# Tuning a nanobody against a bacterial DUF2241 protein

The starting design is a 122-residue nanobody modelled against the helices and a strand edge of a bacterial DUF2241 domain-containing protein. All structures, and all verdicts on whether binding rises, falls or holds, are computed rather than measured.

Target sequence: MSGETDLKTLMQTMTARLDASVYVFATLVSDTIPADITPRMMFEENEGTTYILKQSDAKRHNLPHEFPCKMITLDVHSSLEAVGFIAQISGALAEEGMGVNPVSGFYHDHLFVPLGKEADAMRILAQLSEPQI

Starting nanobody: QVQLVESGGGLVQPGGSLRLSCAASGFTFSKYYLTWVRQAPGKGPEWIADISPSGTIERDDSTKGRFTISRDNAKNTLYLQMTSLKPEDTALYYCTAAALVVDPGSPGAGYRGPGTQVTVSS

Co-folded model of the target and the binder:
Amino acid sequence: MSGETDLKTLMQTMTARLDASVYVFATLVSDTIPADITPRMMFEENEGTTYILKQSDAKRHNLPHEFPCKMITLDVHSSLEAVGFIAQISGALAEEGMGVNPVSGFYHDHLFVPLGKEADAMRILAQLSEPQI
Amino acid sequence: QVQLVESGGGLVQPGGSLRLSCAASGFTFSKYYLTWVRQAPGKGPEWIADISPSGTIERDDSTKGRFTISRDNAKNTLYLQMTSLKPEDTALYYCTAAALVVDPGSPGAGYRGPGTQVTVSS
């Protein structure tokens, strides 16, 4: 069964889950990431490989990193063909001044929001999921 | 009603100490992710430290040796112990609380207090 495409249904059925860890973006030109690190994201770019990984791992291994952030997982099975879901969520967060980084996984969308703004983000997501009368 | 109310701010000389408190009510405090943030006039918000429901702490490196975050779940209170204060620490300090899970139709999942002013000046 394909995921849900109806925007109203997606907004009204999503559960937002805030991960407890602090994450960072790192770039490594070496193709060897320390063996005790399990990154949330790896994406090869021409300049090197981008990782999203725990801030604690970056600090422990003295890895250069930026954009301390929190991960929020949208626990709804959205279709990869869904129109407007991530755009609407990103727009609502941007109205609060957040530079959010969405990552669309096979099963769920994940939002990486600036550290210190996660309470605002969770509030906005709760407001977006409120049913209309 | 949900409330977060900060206290303990004020005027202090450089090198001094303050203990900020954030008193919470209206939600299950022990299940929330808690954060101290500060904002100086004309600047954006600056994260200081956070503490998870399980007690795991993350801190900004620039204040790491001077500021200590803690929580007392029995008193529904978050603390920030500040020492060796500098004029650059002058800001409005506020706390935030974020739920770890928000189900559809749940009441608000993120809260912010109005803040307490800290002024470090001779």

Residues are numbered sequentially along each chain, not by an antibody scheme. In the nanobody's CDR3 loop, Leu100 and Val102 form backbone hydrogen bonds with target Leu18 and Ala16, and Val102 also rests against target Met122 and Ala126. From CDR1, Tyr33 and Thr35 hydrogen-bond to target Lys70 and Glu118. In the framework, Trp47 covers target Leu115 and Gly116, while Asp61 and Arg112 form salt bridges with target Lys59 and Asp120.

Each candidate is made from, and compared with, the best design so far, called the baseline.

## 1. Y111D

Problem: What happens when Y111D replaces a CDR3 aromatic ring with a short acid?

Solution: The candidate is a far poorer predicted binder. Tyr111 only grazes target Ala119, yet with aspartate no reliable binding pose emerges. The ring may support CDR3's shape, or the charge may be unwelcome near target Glu118 and Asp120.

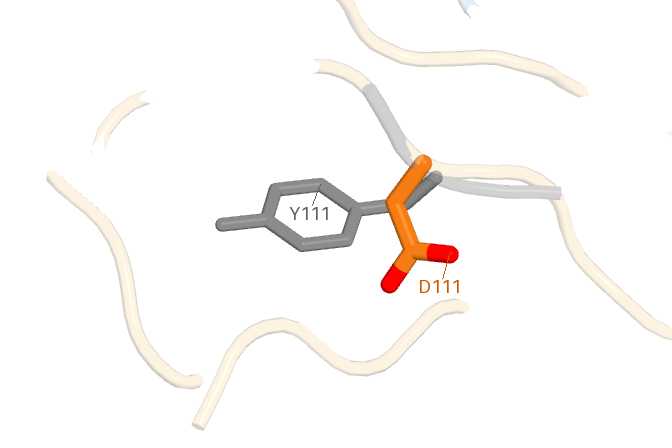
Y111D is shown with the old side chain gray and the new one orange; target residues, blue in other close-ups, are too distant to appear. Only one of the repeated predictions is pictured each time, with dashes for its possible hydrogen bonds; the text counts only contacts that most of the models share.

## 2. E58L

Problem: How does the design fare when E58L makes a CDR2 glutamate hydrophobic?

Solution: The mutation is expected to hurt badly. Glu58 lies against target Val22 and hydrogen-bonds to target Gln55, whereas the leucine candidate cannot be placed with confidence. Leucine's side chain cannot make that bond, which may explain the loss.

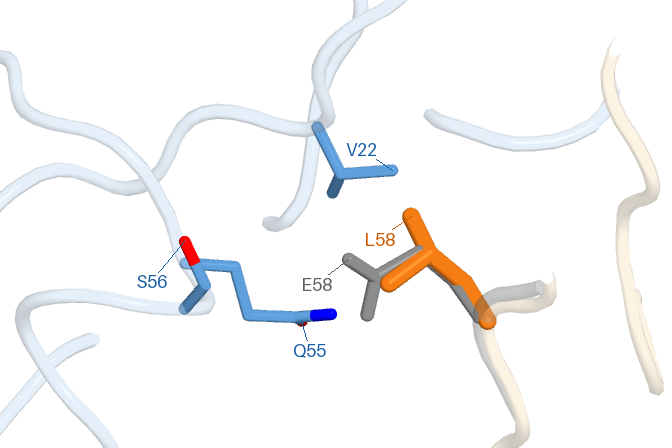
E58L is laid onto the earlier pose, beside target Val22, Gln55 and Ser56.

## 3. Y33F

Problem: Y33F removes a hydroxyl from CDR1. What is the effect?

Solution: This candidate is a better predicted binder and becomes the baseline. Tyr33 hydrogen-bonds to target Lys70 and touches both it and Glu118. Phe33 gives up the bond and the glutamate contact, stays against the lysine and reaches target Leu18 and Ala20. A fully nonpolar ring seems to suit that patch better.

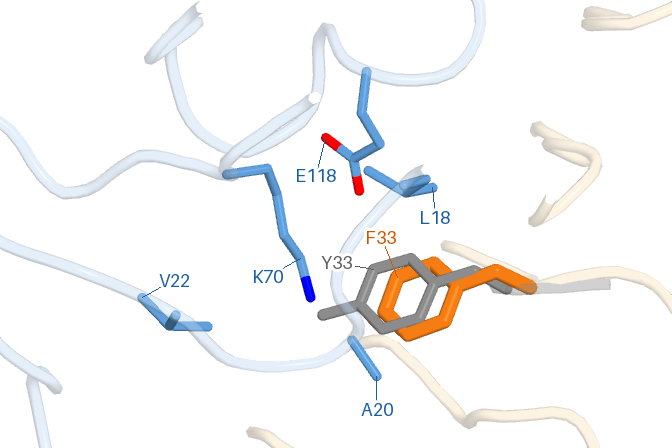
Y33F appears with target Leu18, Ala20, Val22, Lys70 and Glu118.

## 4. A99L

Problem: What comes of enlarging a CDR3 alanine through A99L?

Solution: The mutation is predicted to be very harmful. Ala99 makes only slight contact with target Leu18 and Met122, and leucine leaves the model without a dependable pose. The extra bulk may disturb the backbone pairing that begins at neighbouring binder Leu100.

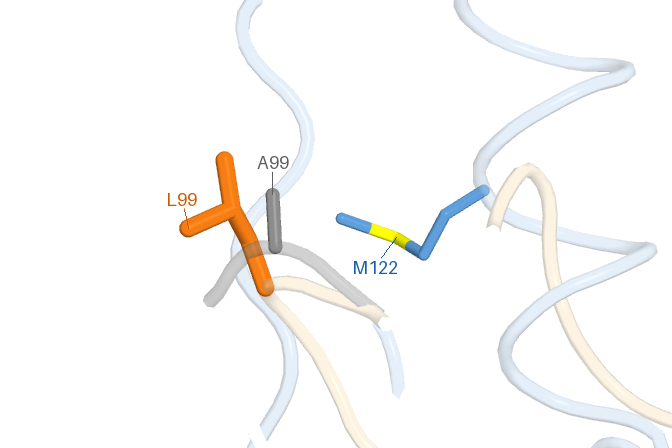
A99L is overlaid on the earlier pose, near target Met122.

## 5. L100K+Y111F

Problem: L100K+Y111F adds a charge to CDR3 and removes a hydroxyl. How does the pair compare?

Solution: It is far inferior by the score. In the baseline, Leu100 meets target Leu18 through both packing and a backbone bond, while Tyr111 brushes target Ala119. The candidate has no convincing pose. Lysine plausibly makes a poor partner for the target leucine, but neither mutation is tested alone.

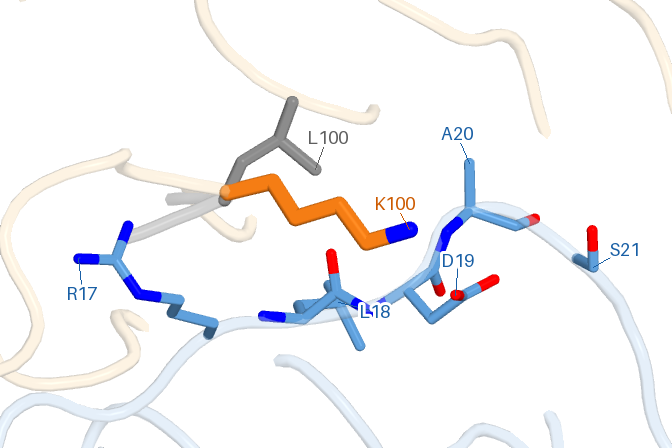
L100K is laid onto the earlier pose, alongside target Arg17 through Ser21.

## 6. V101I

Problem: What does one extra carbon in CDR3, from V101I, do?

Solution: It is predicted to be harmless but no real help, so the baseline keeps valine. Val101 leans on target Arg17; Ile101 only skims target Thr15, Ala16, Arg17 and Met122. Elsewhere, binder Trp47 gains contact with target Val22. Either branched side chain appears compatible with this stretch of CDR3.

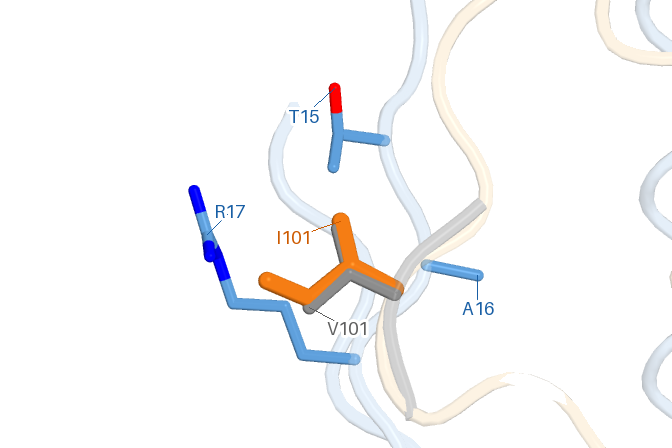
V101I is shown with target Thr15, Ala16 and Arg17.

## 7. T35K

Problem: T35K puts a long, positive side chain in CDR1. How does predicted binding respond?

Solution: A much weaker binder is expected. Thr35 hydrogen-bonds to target Glu118, and although lysine could in principle form a salt bridge there, the candidate finds no trustworthy pose. Lysine may simply be too long for the space.

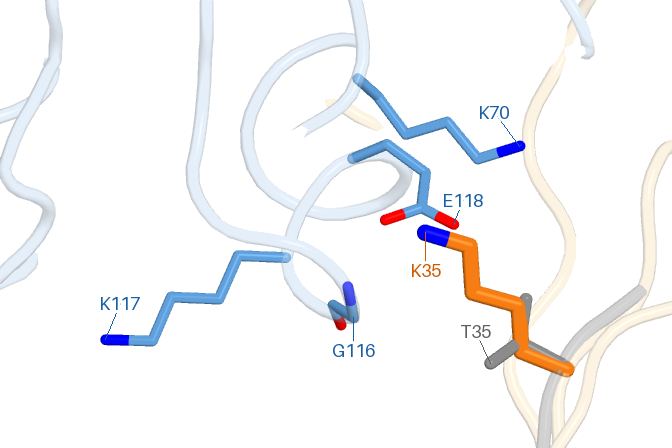
T35K is superimposed on the earlier pose, with target Lys70, Gly116, Lys117 and Glu118.

## 8. T96R

Problem: What follows when T96R places arginine at the base of CDR3?

Solution: The score rates this candidate far inferior. Thr96 sits against target Ala119, and with arginine the placement becomes uncertain. Crowding at the helix probably outweighs any attraction to target Glu118 or Asp120.

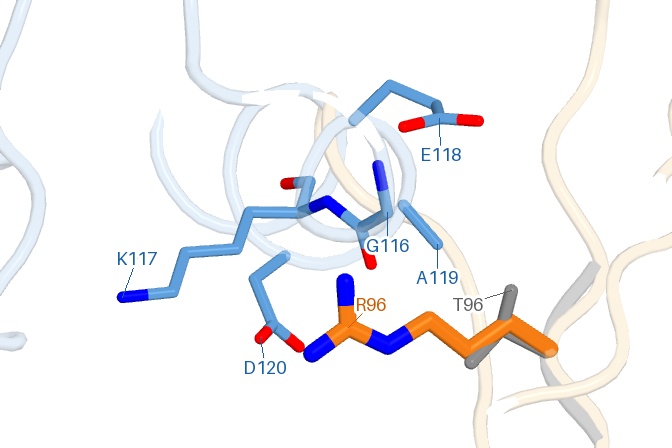
T96R is laid onto the earlier pose, next to target Gly116 through Asp120.

## 9. A97I

Problem: How does A97I, which adds branched hydrophobic bulk to CDR3, turn out?

Solution: It is expected to hurt greatly. Ala97 lightly touches target Ala119, and the isoleucine candidate yields no reliable pose. As at binder positions 96 and 99, lack of room is a reasonable guess.

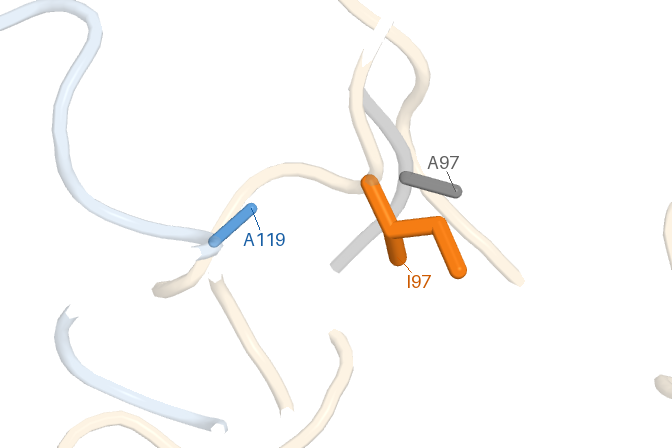
A97I is overlaid on the earlier pose, by target Ala119.

## 10. F29L+T56S

Problem: F29L+T56S shrinks one side chain in CDR1 and another in CDR2. What is the result?

Solution: The candidate is far superior by the score, and both mutations join Y33F in the baseline. Neither position steadily contacts the target, before or after.

The interface shifts nonetheless. Binder Val37 and Pro45 now meet target Leu115, and binder Trp47 reaches target Val22. Meanwhile, binder Phe33 leaves target Leu18 and Lys70, and binder Thr35 loses its hydrogen bond to target Glu118. The nanobody may settle so that its framework buries more nonpolar surface. The contacts do not reveal how the mutations would cause this, or which one matters.

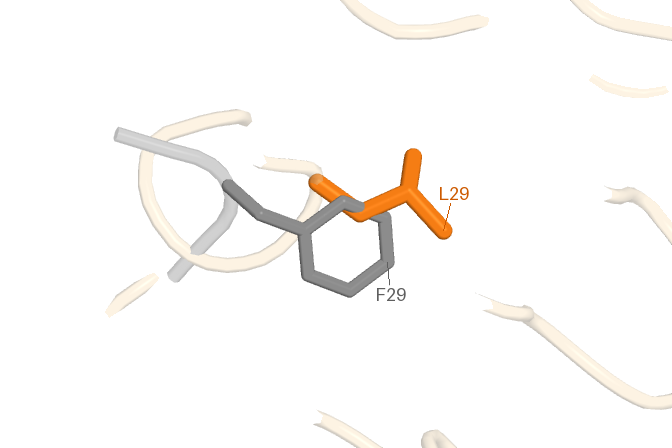
F29L is shown with no target residue close enough to draw.

## 11. V102T

Problem: V102T swaps a methyl for a hydroxyl in CDR3. Does predicted binding change?

Solution: This is a much poorer predicted binder. Thr102 keeps valine's backbone bond to target Ala16 and its contacts with target Met122 and Ala126, and even adds a hydrogen bond and packing at Ala16. Binder Thr35 and Ala98 regain target Glu118, but binder Val37, Pro45 and Tyr94 lose their hold on target Leu115 and Gly116. A hydroxyl in nonpolar surroundings, along with the lost framework packing, may cost more than the new bonds return.

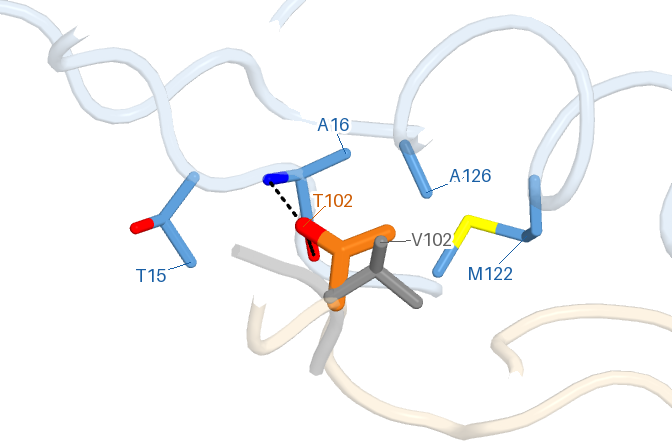
V102T appears with target Thr15, Ala16, Met122 and Ala126.

## 12. V102W

Problem: What if V102W puts a large aromatic ring at the same position?

Solution: Binding is expected to stay about the same, and the baseline retains valine. Trp102 preserves the backbone bond to target Ala16 and contact with Ala126, while trading target Met122 for Ser129. Binder Pro104 and Gly105 lose contacts with that helix, perhaps offset by new packing of binder Val37 and Arg112 against target Gly116 and Asp120. Taken with V102T, this suggests that nonpolar character matters more here than size.

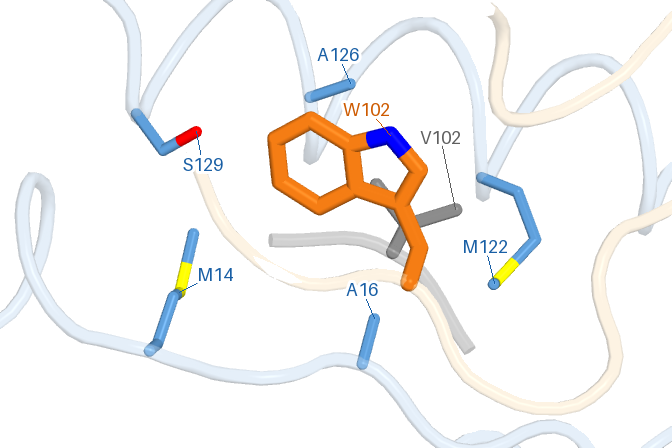
V102W is shown among target Met14, Ala16, Met122, Ala126 and Ser129.

## 13. A98L+P104N

Problem: A98L+P104N enlarges an alanine and replaces a rigid proline, both in CDR3. How does the candidate fare?

Solution: The pair is predicted to be very harmful. Ala98 contacts target Ala119, and Leu98 extends to target Leu18 and Glu118 as well. Pro104 covers target Gln12, Thr13, Met14 and Ser129, whereas Asn104 holds only Ser129, adding a backbone hydrogen bond there. Binder Asp103 loses its hydrogen bond to target Thr15, and binder Gly105 loses those to target Ala126 and Ser129. Proline may organize this turn, though either mutation could contribute to the decline.

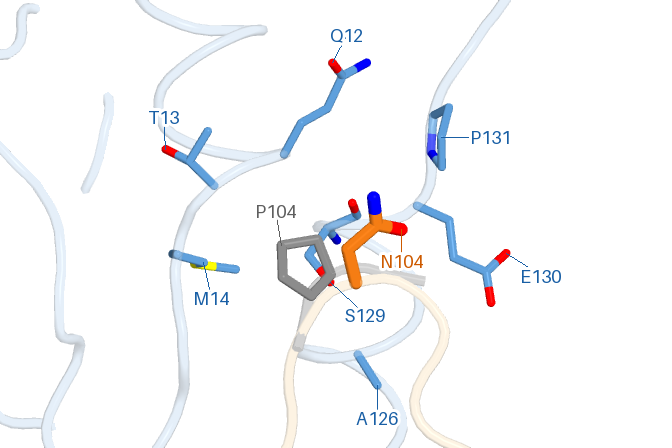
P104N appears with target residues including Gln12, Thr13, Met14, Ala126 and Ser129.

## 14. T35Y

Problem: T35Y carries a CDR1 hydroxyl outward on an aromatic ring. What does that do?

Solution: The candidate is expected to be a much weaker binder. Thr35 scarcely reaches target Glu118 in this baseline, while Tyr35 lies against it and forms a hydrogen bond. Binder Glu46 and Arg112 also gain polar contacts with target Lys59 and Gly116. However, binder Trp47, Tyr94 and Ala98 come away from target Leu115, Gly116 and Ala119. As with lysine, a long side chain here may prevent a close fit.

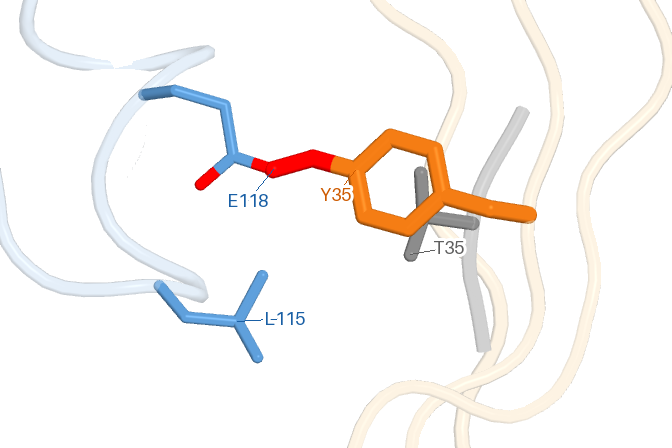
T35Y is shown beside target Leu115 and Glu118.

## 15. A98I

Problem: How does A98I, a single hydrophobic enlargement in CDR3, compare with the baseline?

Solution: It is inferior by the score and is not kept. Ile98 retains alanine's contact with target Ala119 and adds target Leu18, Glu118 and Met122. Binder Arg112 gains a hydrogen bond to target Gly116, but binder Ala109 loses target Arg123. The contacts do not clearly explain the decline; bulk here may strain the loop, which would also fit A98L+P104N.

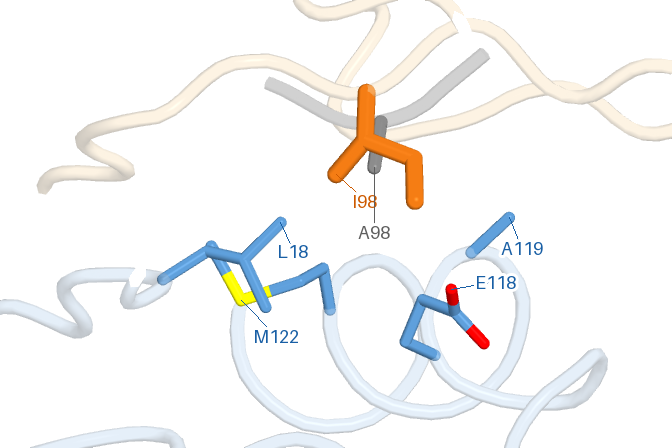
A98I appears with target Leu18, Glu118, Ala119 and Met122.

## The final design and what the target wants

The best design is candidate 10, carrying F29L+Y33F+T56S. It is a far better predicted binder than the start, with a confidently modelled interface.

Final nanobody: QVQLVESGGGLVQPGGSLRLSCAASGFTLSKYFLTWVRQAPGKGPEWIADISPSGSIERDDSTKGRFTISRDNAKNTLYLQMTSLKPEDTALYYCTAAALVVDPGSPGAGYRGPGTQVTVSS

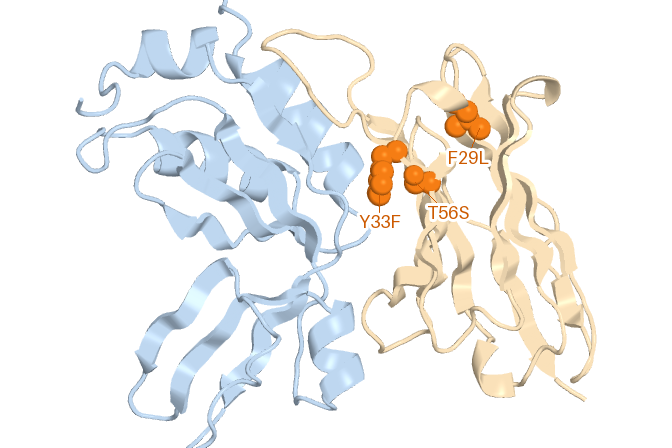
The final complex shows the target in pale blue, the binder in pale orange and the side chains that differ from the start as orange spheres.

The predictions favor a CDR3 that pairs its backbone with target Leu18 and Ala16 through nonpolar residues at positions 100 and 102. Beyond these, binder Asp103 bonds to target Thr15, Pro104 covers target Gln12 to Met14, and Gly105 bonds to target Ala126 and Ser129.

They also favor a nonpolar ring at binder position 33, near target Ala20, and the combination of binder Leu29 and Ser56. With that pair, framework Val37, Pro45 and Trp47 gather around target Leu115, while binder Asp60 and Arg112 form salt bridges with target Lys59 and Asp120.

The predictions argue against larger side chains at binder positions 35 and 96 to 99, leucine at 58, threonine at 102 and aspartate at 111. In these models, extra hydrogen bonds do not appear to repay the loss of close packing around target Leu115 and Gly116.